# Antibody replacements against a Clostridium HTH cro/C1-type domain-containing protein

Target sequence: MNDLECSEFCKIIKCMKKTLWLWEFDRIIPHPNSIKKICDNFNVKLEYFDYYYKWYFSDYEKAFLKWKNKNNFSYEECALILNTYASTLSSFVHKKYKPSYEFYMKLKENGIIQN

Starting heavy chain (HC) and light chain (LC), each numbered sequentially: VH: EVQLQQSGPELVKPGASVKMSCKASGYTFTKYNMHWVKQKPGQGLEWIGYIIPVRGYTKYNEKFKGKATLTSDKSSSTAYMELSSLTSEDSAVYYCARNHTFDYWGQGTLVTVSA VL: DIVMTQSPATLSVTPGDRVSLSCRASQSVYSSLHWYRQKSHESPRLLIKYASTLESGIPSRFSGSGSGSDFTLSINSVEPEDVGVYYCQNTFSFPYTFGSGTKLEIK

Co-folded model of the target and the binder:
């Protein structure tokens, strides 16, 4: 029986991923900085936990801008599609604030971000 | 005063199509999404989709793709929904509602599909 | 699809009672949760938006609380005009989904 493919280290990482799933169900999602610390300490890719974390630490505005430009939408039109304000989107693009998981899901649900 | 005035009741035969209207007044029609909701007699509410009138961008509940077609006319501040290939399962009251919070609703359009 | 589960299905009360209506989402909807009342033969009316924000023109006896997946609509002192069916709605992700409703009636 080859259950030994998962090292003690891998078992810890799987347990952390299951805990993350329970946090999402319980309306708690770990802050990206905390996930990054775990990933750095255990040499695990951010997307193992959720693609949101990989996206959060990337040039996250690029997918939105590509979608906006492809469709020739104004910021006002984007705001209607995403149920937000044009000023919030402008602040997002200029990295005035870090994006929340809720905002990431709005982009994903509208096909702007693909895993 | 925001008002959504819907077209009157429809009695139609199976296999036919029906197009109903939702005329908006008291606000800038192009600033808000218009949603459509189905309610079968004595039953709950089911979201069909929305349209953004400024460009005619639509989003559909997958269940209603091919059944419902959403359009709008900016010059008359009117949103439309067409239901095709009608069956008895389409007999319901259909509402229009403004914004993602559904803050204003039309009075409903009763559609009865009868042989 | 996010399933919105409301309980109880029917609530029979006496005017003046404090009541609580439950809405539970099958996964987190954060605060993108709204409450409506539908009186007999009427269209629904928005009561509470974004889980806890009272809509303009709605009496202050109505309040909402909760976030994530567990939400409550409270009526501090029920009045006879509050009879109707109460629906919660997810607007966090597509498709937008409604709960099955709680019917509030007077004994």
């Amino acid at each position: 029986m080859n259950d030994l493919e998962c090292s003690e280290f891998c078992k810890i990482i799987k347990c952390m991923k299951k805990t993350l799933w329970l946090w999402e169900f319980d309306r708690i999602i770990p802050h990206p900085n905390s996930i990054k610390k775990i990933c750095d300490n255990f040499n695990v890719k951010l997307e193992y936990f959720d693609y949101y974390y990989k996206w959060y630490f990337s040039d996250y505005e690029k997918a939105f801008l590509k979608w906006k430009n492809k469709n020739n939408f104004s910021y006002e039109e984007c705001a209607l599609i995403l149920n937000t304000y044009a000023s919030t989107l402008s602040s997002f693009v200029h990295k005035k604030y870090k994006p929340s998981y809720e905002f990431y899901m709005k982009l994903k649900e509208n096909g702007i971000i693909q895993n | 005063e925001v008002q959504l005035q819907q077209s009157g009741p429809e009695l139609v035969k199976p296999g036919a199509s029906v197009k109903m209207s939702c005329k908006a007044s008291g606000y800038t029609f192009t600033k808000y999404n218009m949603h459509w909701v189905k309610q079968k007699p004595g039953q709950g509410l089911e979201w069909i989709g929305y349209i953004i009138p400024v460009r005619g961008y639509t989003k559909y509940n997958e269940k209603f793709k091919g059944k419902a077609t959403l359009t709008s006319d900016k010059s008359s501040s009117t949103a439309y929904m067409e239901l095709s290939s009608l069956t008895s399962e389409d007999s319901a009251v259909y509402y229009c509602a403004r914004n993602h919070t559904f803050d204003y609703w039309g009075q409903g359009t009763l559609v009865t599909v009868s042989a | 699809d996010i399933v919105m589960t409301q309980s109880p299905a029917t609530l029979s009360v006496t005017p003046g009672d404090r009541v609580s209506l439950s809405c539970r989402a099958s996964q987190s909807v954060y605060s993108s949760l709204h409450w409506y009342r539908q009186k007999s033969h009427e269209s629904p009316r928005l009561l509470i938006k974004y889980a806890s924000t009272l809509e303009s023109g709605i009496p202050s006896r109505f309040s909402g609380s909760g976030s994530g997946s567990d939400f409550t609509l409270s009526i501090n002192s029920v009045e006879p005009e509050d009879v109707g069916v109460y629906y919660c709605q997810n607007t966090f992700s597509f498709p937008y989904t409604f709960g099955s409703g709680t019917k509030l009636e007077i004994k």

Every structure and outcome here reflects a computed prediction, not a laboratory measurement.

## HC Thr30 to Tyr, Lys31 to Tyr and Arg55 to Phe

HC Thr30 has no steady contact, and Lys31 grazes target Leu80. HC Arg55 salt-bridges to target Glu77, packs against Phe73 and hydrogen-bonds to the Asn72 backbone. What happens when all three become aromatic?

Result: The design is far inferior by the score, with no reliable pose. Losing the salt bridge is a plausible cause.

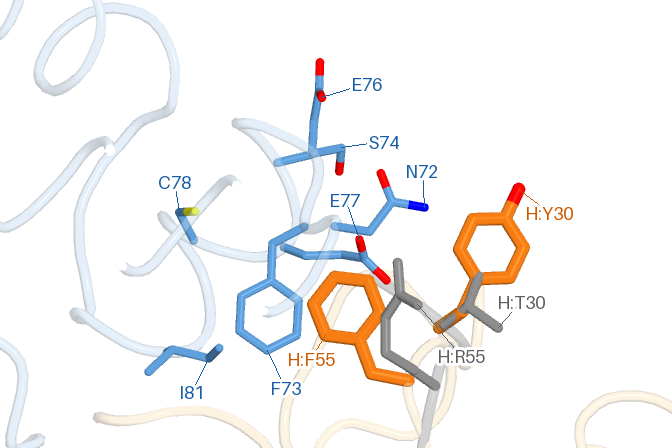
HC Arg55 to Phe and Thr30 to Tyr are overlaid on the parent pose, old side chains gray and new ones orange, with target Asn72, Phe73 and Glu77 in blue. The close-ups each come from a single predicted structure, whose polar contacts are dashed; the text follows the consensus of the predictions, so the two can differ.

## HC Ile52 to Phe; LC Phe94 to Leu

HC Ile52 rests against target Leu80 and Ile81, while LC Phe94 brushes target Glu109 and Asn110. How does this pair of replacements fare?

Result: It is expected to hurt. HC Phe52 additionally reaches target Glu77, and LC Leu94 still brushes target Glu109. The contacts do not explain the decline.

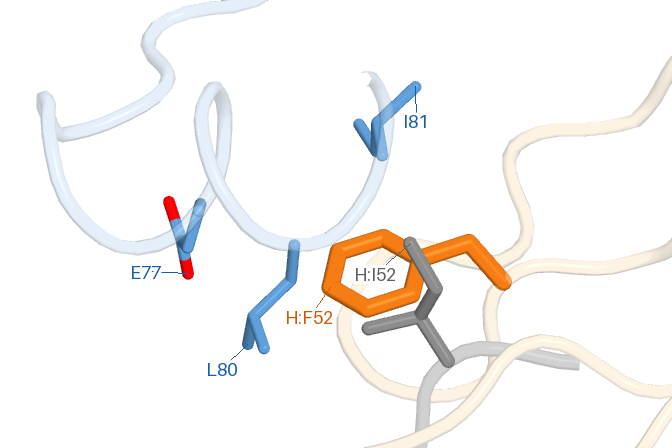
HC Ile52 to Phe appears with target Glu77, Leu80 and Ile81.

## LC Phe92 to Ser and Phe94 to Leu

LC Phe92 lies against target Glu102 and Met105, and LC Phe94 skims target Glu109 and Asn110. What does removing both rings do?

Result: The score is about unchanged. LC Ser92 makes only faint contact, but Leu94 packs against target Glu109 and bonds to it through its own backbone, perhaps compensating.

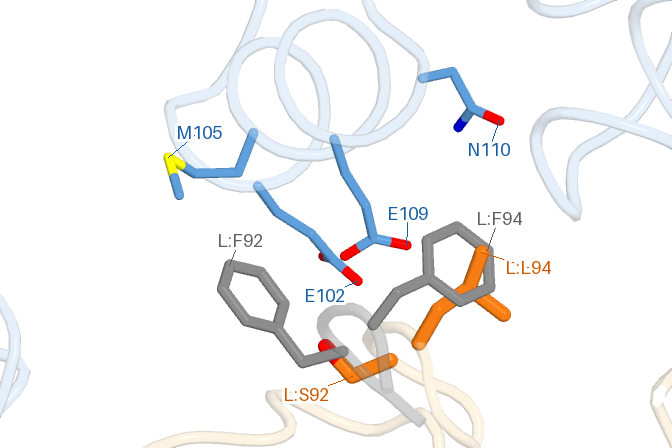
LC Phe92 to Ser and Phe94 to Leu appear with target Glu102, Met105 and Glu109.

## HC Ile52 to Val; LC Tyr30 to Phe

HC Ile52 contacts target Leu80 and Ile81, and LC Tyr30 contacts target Tyr101 and Glu102. What follows from trimming both?

Result: This design is superior by the score and becomes the parent sequence. Both positions keep their partners, LC Phe30 adds target Ile29, and HC polar contacts form with target Glu76 and Asn83. Dropping the hydroxyl may suit the nonpolar Ile29, though neither replacement is tested alone.

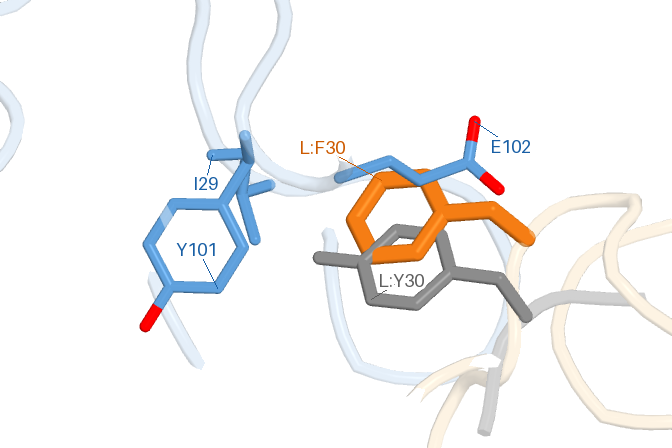
LC Tyr30 to Phe appears with target Ile29, Tyr101 and Glu102.

## HC Tyr50 to Ser; LC Phe30 to Tyr

HC Tyr50 packs against and hydrogen-bonds to target Ile81 and Asn83. LC Phe30 meets target Ile29, Tyr101 and Glu102. How do serine and tyrosine compare?

Result: They are expected to hurt greatly, and the pose is uncertain. Since the starting design accommodates LC Tyr30, the lost HC ring is the likelier cause.

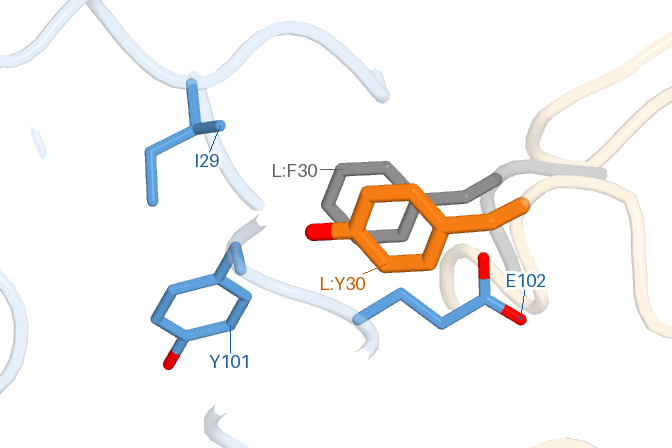
LC Phe30 to Tyr is shown beside target Ile29, Tyr101 and Glu102.

## HC Tyr50 to Leu and His100 to Leu; LC Phe30 to Asp

HC Tyr50 engages target Ile81 and Asn83, and HC His100 lies along target Asn83, Thr84 and Tyr85. LC Phe30 touches target Ile29, Tyr101 and Glu102. What happens without these rings?

Result: The design is far inferior by the score and cannot be placed confidently. LC Asp30 may repel target Glu102, but either HC replacement could also contribute.

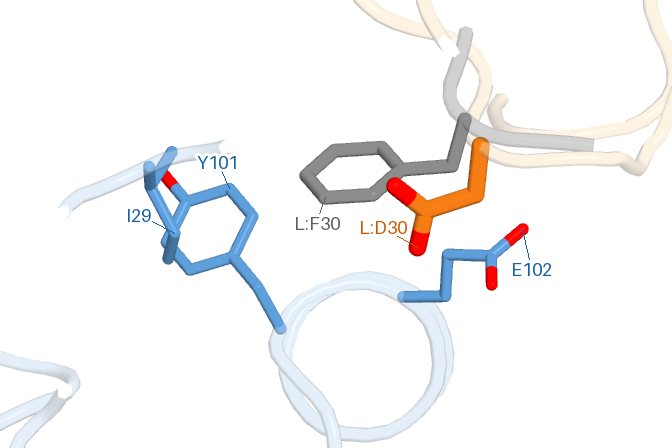
LC Phe30 to Asp is overlaid on the parent pose near target Ile29, Tyr101 and Glu102.

## HC Val52 to Ala; LC Phe30 to Leu

HC Val52 covers target Leu80 and Ile81, and LC Phe30 covers target Ile29, Tyr101 and Glu102. How do smaller nonpolar residues fare?

Result: They are expected to hurt badly, and no dependable pose emerges. Shrinking both probably removes packing at two separate patches.

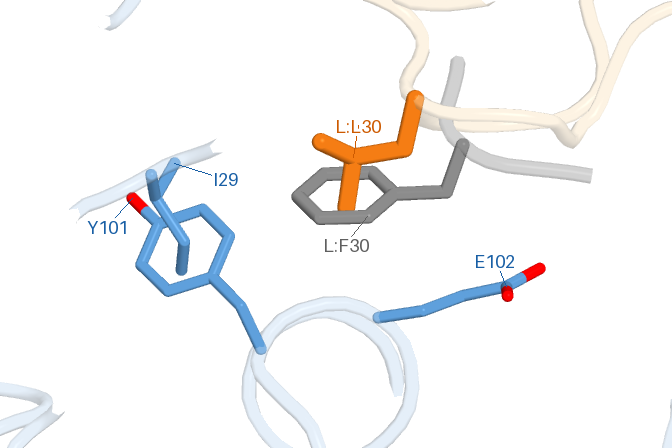
LC Phe30 to Leu appears with target Ile29, Tyr101 and Glu102.

## LC Tyr50 to Lys and Ser93 to Arg

LC Tyr50 leans on target Tyr85, while LC Ser93 grazes target Met105 and Glu109. What does adding positive charge do?

Result: The design roughly ties with the parent sequence, which stays. LC Arg93 salt-bridges to target Glu109, but LC Lys50 only skims target Glu102, so gain and loss may cancel.

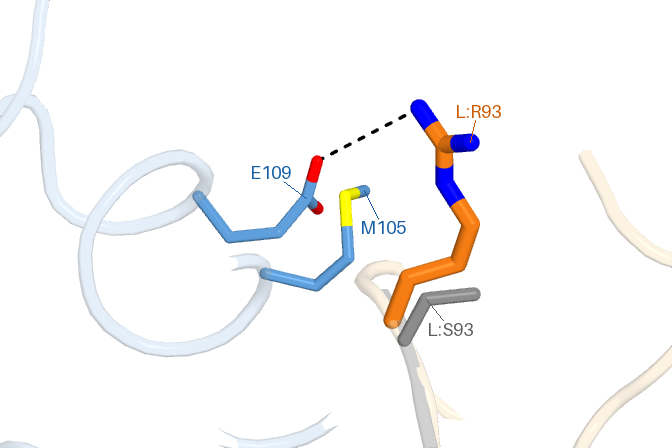
LC Ser93 to Arg appears with target Met105 and Glu109.

## HC Arg55 to Glu; LC Phe30 to Tyr and Ser31 to Asn

HC Arg55 pairs with target Glu77. LC Phe30 contacts target Ile29, Tyr101 and Glu102, the last also brushed by LC Ser31. What is the combined effect?

Result: The design is far inferior by the score, without a trustworthy pose. Repulsion between HC Glu55 and target Glu77 is a likely contributor.

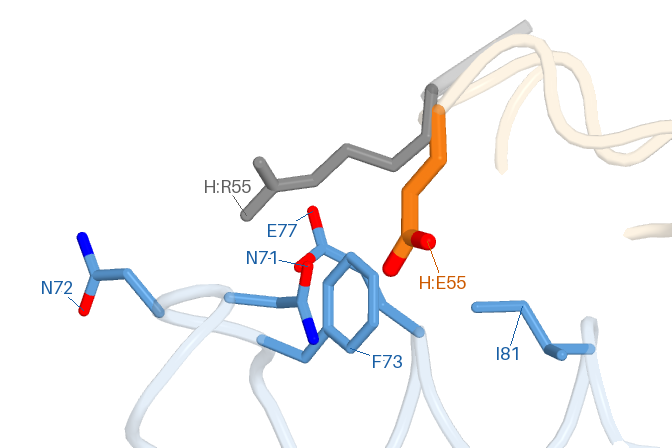
HC Arg55 to Glu is overlaid on the parent pose near target Asn72, Phe73 and Glu77.

## HC Lys31 to Asn and Val52 to Phe

HC Lys31 salt-bridges to target Glu76, and HC Val52 sits against target Leu80 and Ile81. How do an amide and a ring compare?

Result: They are expected to hurt substantially. The salt bridge disappears, as do HC hydrogen bonds to target Ile81 and Asn83. HC Phe52 again reaches target Glu77, and its bulk may shift neighboring contacts.

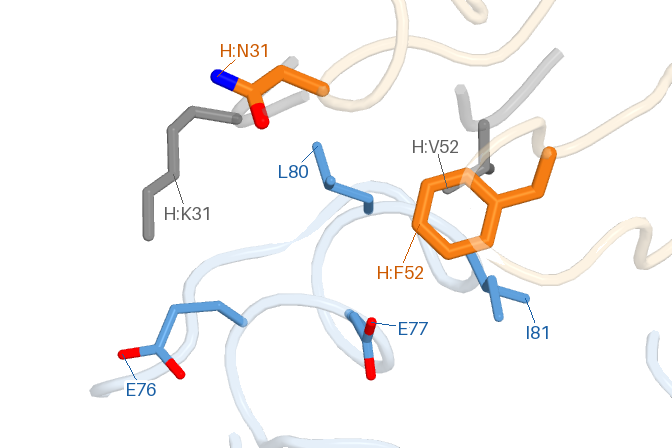
HC Val52 to Phe and Lys31 to Asn appear with target Glu76, Glu77, Leu80 and Ile81.

## HC Tyr50 to Phe and Arg55 to Lys

HC Tyr50 hydrogen-bonds to target Ile81 and Asn83, while HC Arg55 engages target Asn72, Phe73 and Glu77. What do close chemical relatives do here?

Result: Little change is expected, and the parent sequence stays. HC Phe50 loses the hydrogen bonds, while Lys55 keeps the salt bridge. This suggests that the ring and the charge matter more than the hydroxyl.

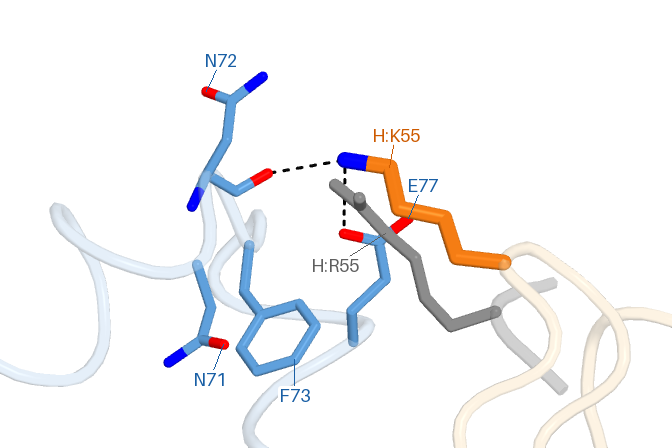
HC Arg55 to Lys appears with target Asn72, Phe73 and Glu77.

## HC Asn33 to Val and Arg55 to Lys

HC Asn33 hydrogen-bonds to target Asn83 and the Leu80 backbone. HC Arg55 contacts target Asn72, Phe73 and Glu77. How does this pairing fare?

Result: It is expected to help and becomes the parent sequence. HC Val33 packs against target Leu80, and HC Lys55 preserves arginine's contacts. Lysine brings no evident gain in the preceding design, so the nonpolar contact may be responsible, although valine is not tested alone.

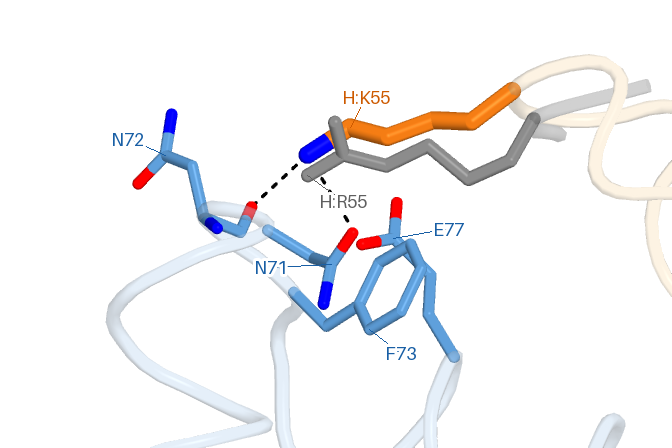
HC Arg55 to Lys is shown beside target Asn71, Asn72, Phe73 and Glu77.

## LC Ser28 to Ala, Phe30 to Tyr and Ser93 to Gly

LC Ser28 shares a backbone hydrogen bond with target Glu24. LC Phe30 meets target Ile29, Tyr101 and Glu102, and LC Ser93 grazes target Glu109. What changes?

Result: The score stays about level, and nothing carries forward. LC Ala28 loses contact, Gly93 remains marginal, and Tyr30 keeps only target Glu102. New packing by LC Phe92 and Phe94 may compensate.

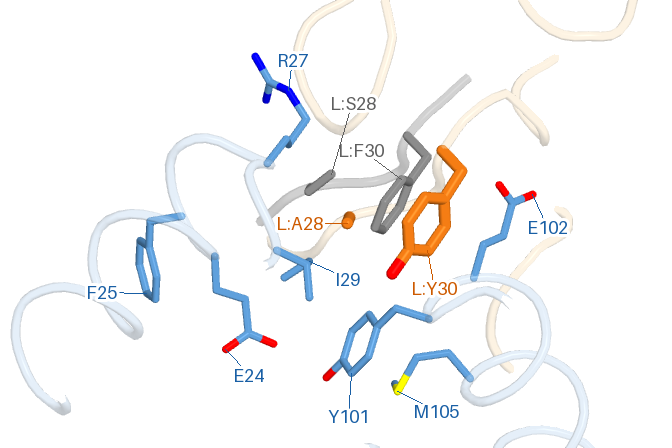
LC Phe30 to Tyr and Ser28 to Ala appear with target Glu24, Ile29, Tyr101 and Glu102.

## LC Ser31 to Asn and Ser93 to Asp

LC Ser31 has no stable partner, and Ser93 lightly touches target Glu109. What do these replacements do?

Result: The design is inferior by the score. LC Asn31 remains unengaged, while Asp93 sits against target Glu109, where the like charges probably repel.

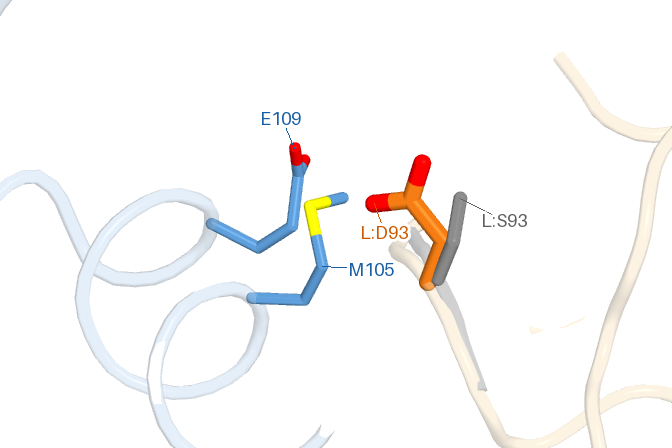
LC Ser93 to Asp appears with target Met105 and Glu109.

## HC Lys31 to Glu and Lys59 to Tyr

HC Lys31 now just brushes target Leu80, and HC Lys59 hydrogen-bonds to the backbone of target Glu109. What follows from replacing both lysines?

Result: This is expected to hurt, yet both contacts persist and offer no explanation. A more negative binder may suit this glutamate-rich site less well.

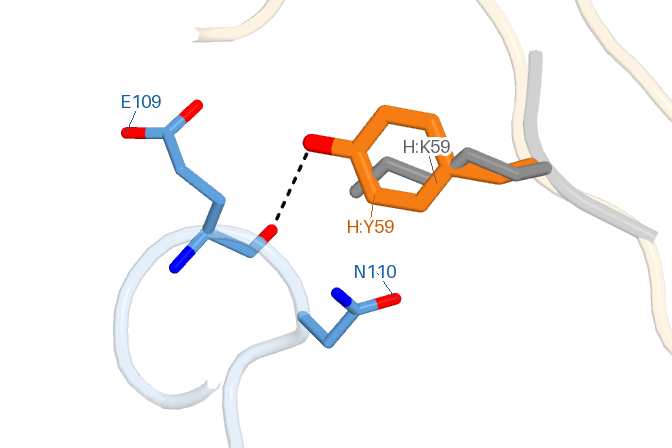
HC Lys59 to Tyr appears with target Glu109 and Asn110.

## HC Val52 to Leu; LC Ser28 to Leu

HC Val52 rests on target Leu80, and LC Ser28 bonds backbone to backbone with target Glu24. How does leucine fare at both?

Result: The design scores about the same and is not kept. HC Leu52 adds target Ile81, while LC Leu28 loses the hydrogen bond, possibly an even trade.

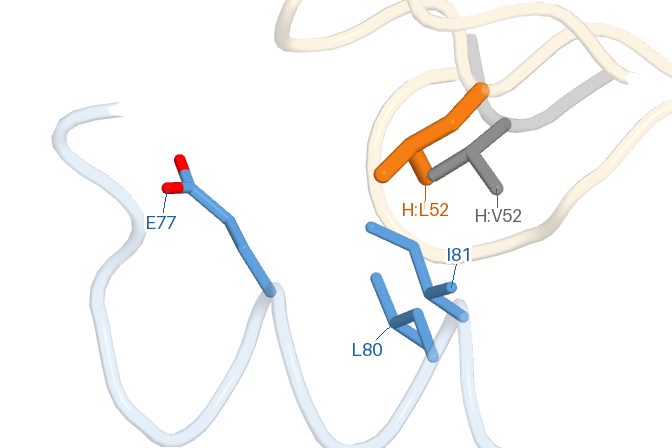
HC Val52 to Leu appears with target Glu77, Leu80 and Ile81.

## HC Val52 to Ile and Val54 to Ile; LC Ser93 to His

HC Val52 and Val54 contact target Leu80 and Glu77, respectively, and LC Ser93 skims target Glu109. What does enlarging all three do?

Result: The design is superior by the score and becomes the parent sequence. HC Ile52 adds target Ile81, HC Ile54 adds target Glu76, and LC His93 hydrogen-bonds to target Glu109. A closer fit is plausible, but no single replacement can be credited.

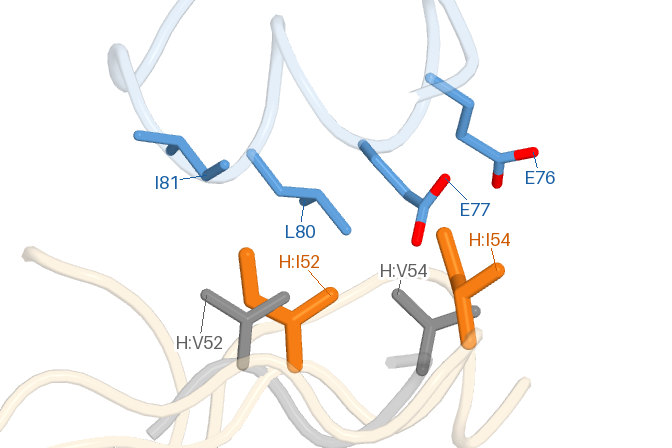
HC Val52 to Ile and Val54 to Ile appear with target Glu76, Glu77, Leu80 and Ile81.

## LC Phe30 to Leu and Tyr50 to Met

LC Phe30 spans target Tyr101, Glu102 and Met105, and LC Tyr50 hydrogen-bonds to target Asn83. How do flexible nonpolar side chains compare?

Result: They are expected to hurt. LC Leu30 retains only target Glu102, and LC Met50 loses the hydrogen bond. Either loss could explain the decline.

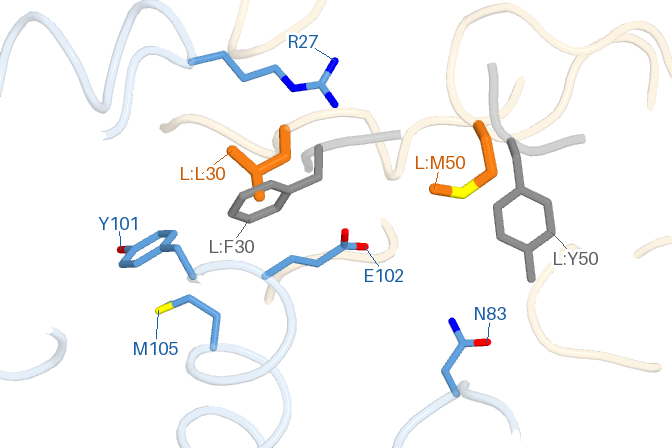
LC Phe30 to Leu and Tyr50 to Met appear with target Asn83, Tyr101, Glu102 and Met105.

## What this target wants from a binder

The best design, far superior to the start by the score, carries HC Val33, Ile54 and Lys55 with LC Phe30 and His93. HC position 52 is back to isoleucine.

Final sequence: VH: EVQLQQSGPELVKPGASVKMSCKASGYTFTKYVMHWVKQKPGQGLEWIGYIIPIKGYTKYNEKFKGKATLTSDKSSSTAYMELSSLTSEDSAVYYCARNHTFDYWGQGTLVTVSA VL: DIVMTQSPATLSVTPGDRVSLSCRASQSVFSSLHWYRQKSHESPRLLIKYASTLESGIPSRFSGSGSGSDFTLSINSVEPEDVGVYYCQNTFHFPYTFGSGTKLEIK

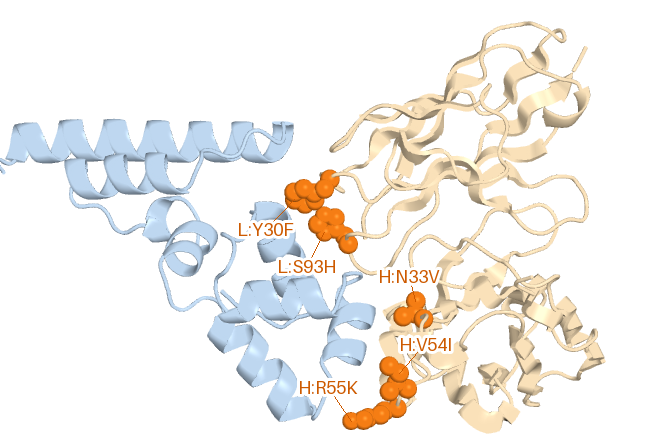
The final complex shows the target in pale blue and the binder in pale orange, with side chains that differ from the start as orange spheres.

Because replacements come in groups, preferences at single positions are inferred. On HC, the predictions favor lysine or arginine at 55, facing target Glu77. They also favor medium-sized aliphatic residues at 33, 52 and 54, against the target helix bearing Glu76, Glu77, Leu80 and Ile81, and an aromatic ring at HC 50. HC Tyr57 and His100 extend this patch to target Phe73 and Asn83.

On LC, the predictions favor an aromatic residue at 30 against target Tyr101, Glu102 and Met105. A hydrogen-bond donor such as histidine at LC 93 suits target Glu109, although the arginine design shows that a new salt bridge need not improve the score. LC Phe92 and Phe94 add packing but appear replaceable.

The predictions argue against acidic residues facing the target's glutamates, especially at HC 55 and LC 30 and 93. They also disfavor alanine or phenylalanine at HC 52, and removing the ring at HC 50 or LC 30.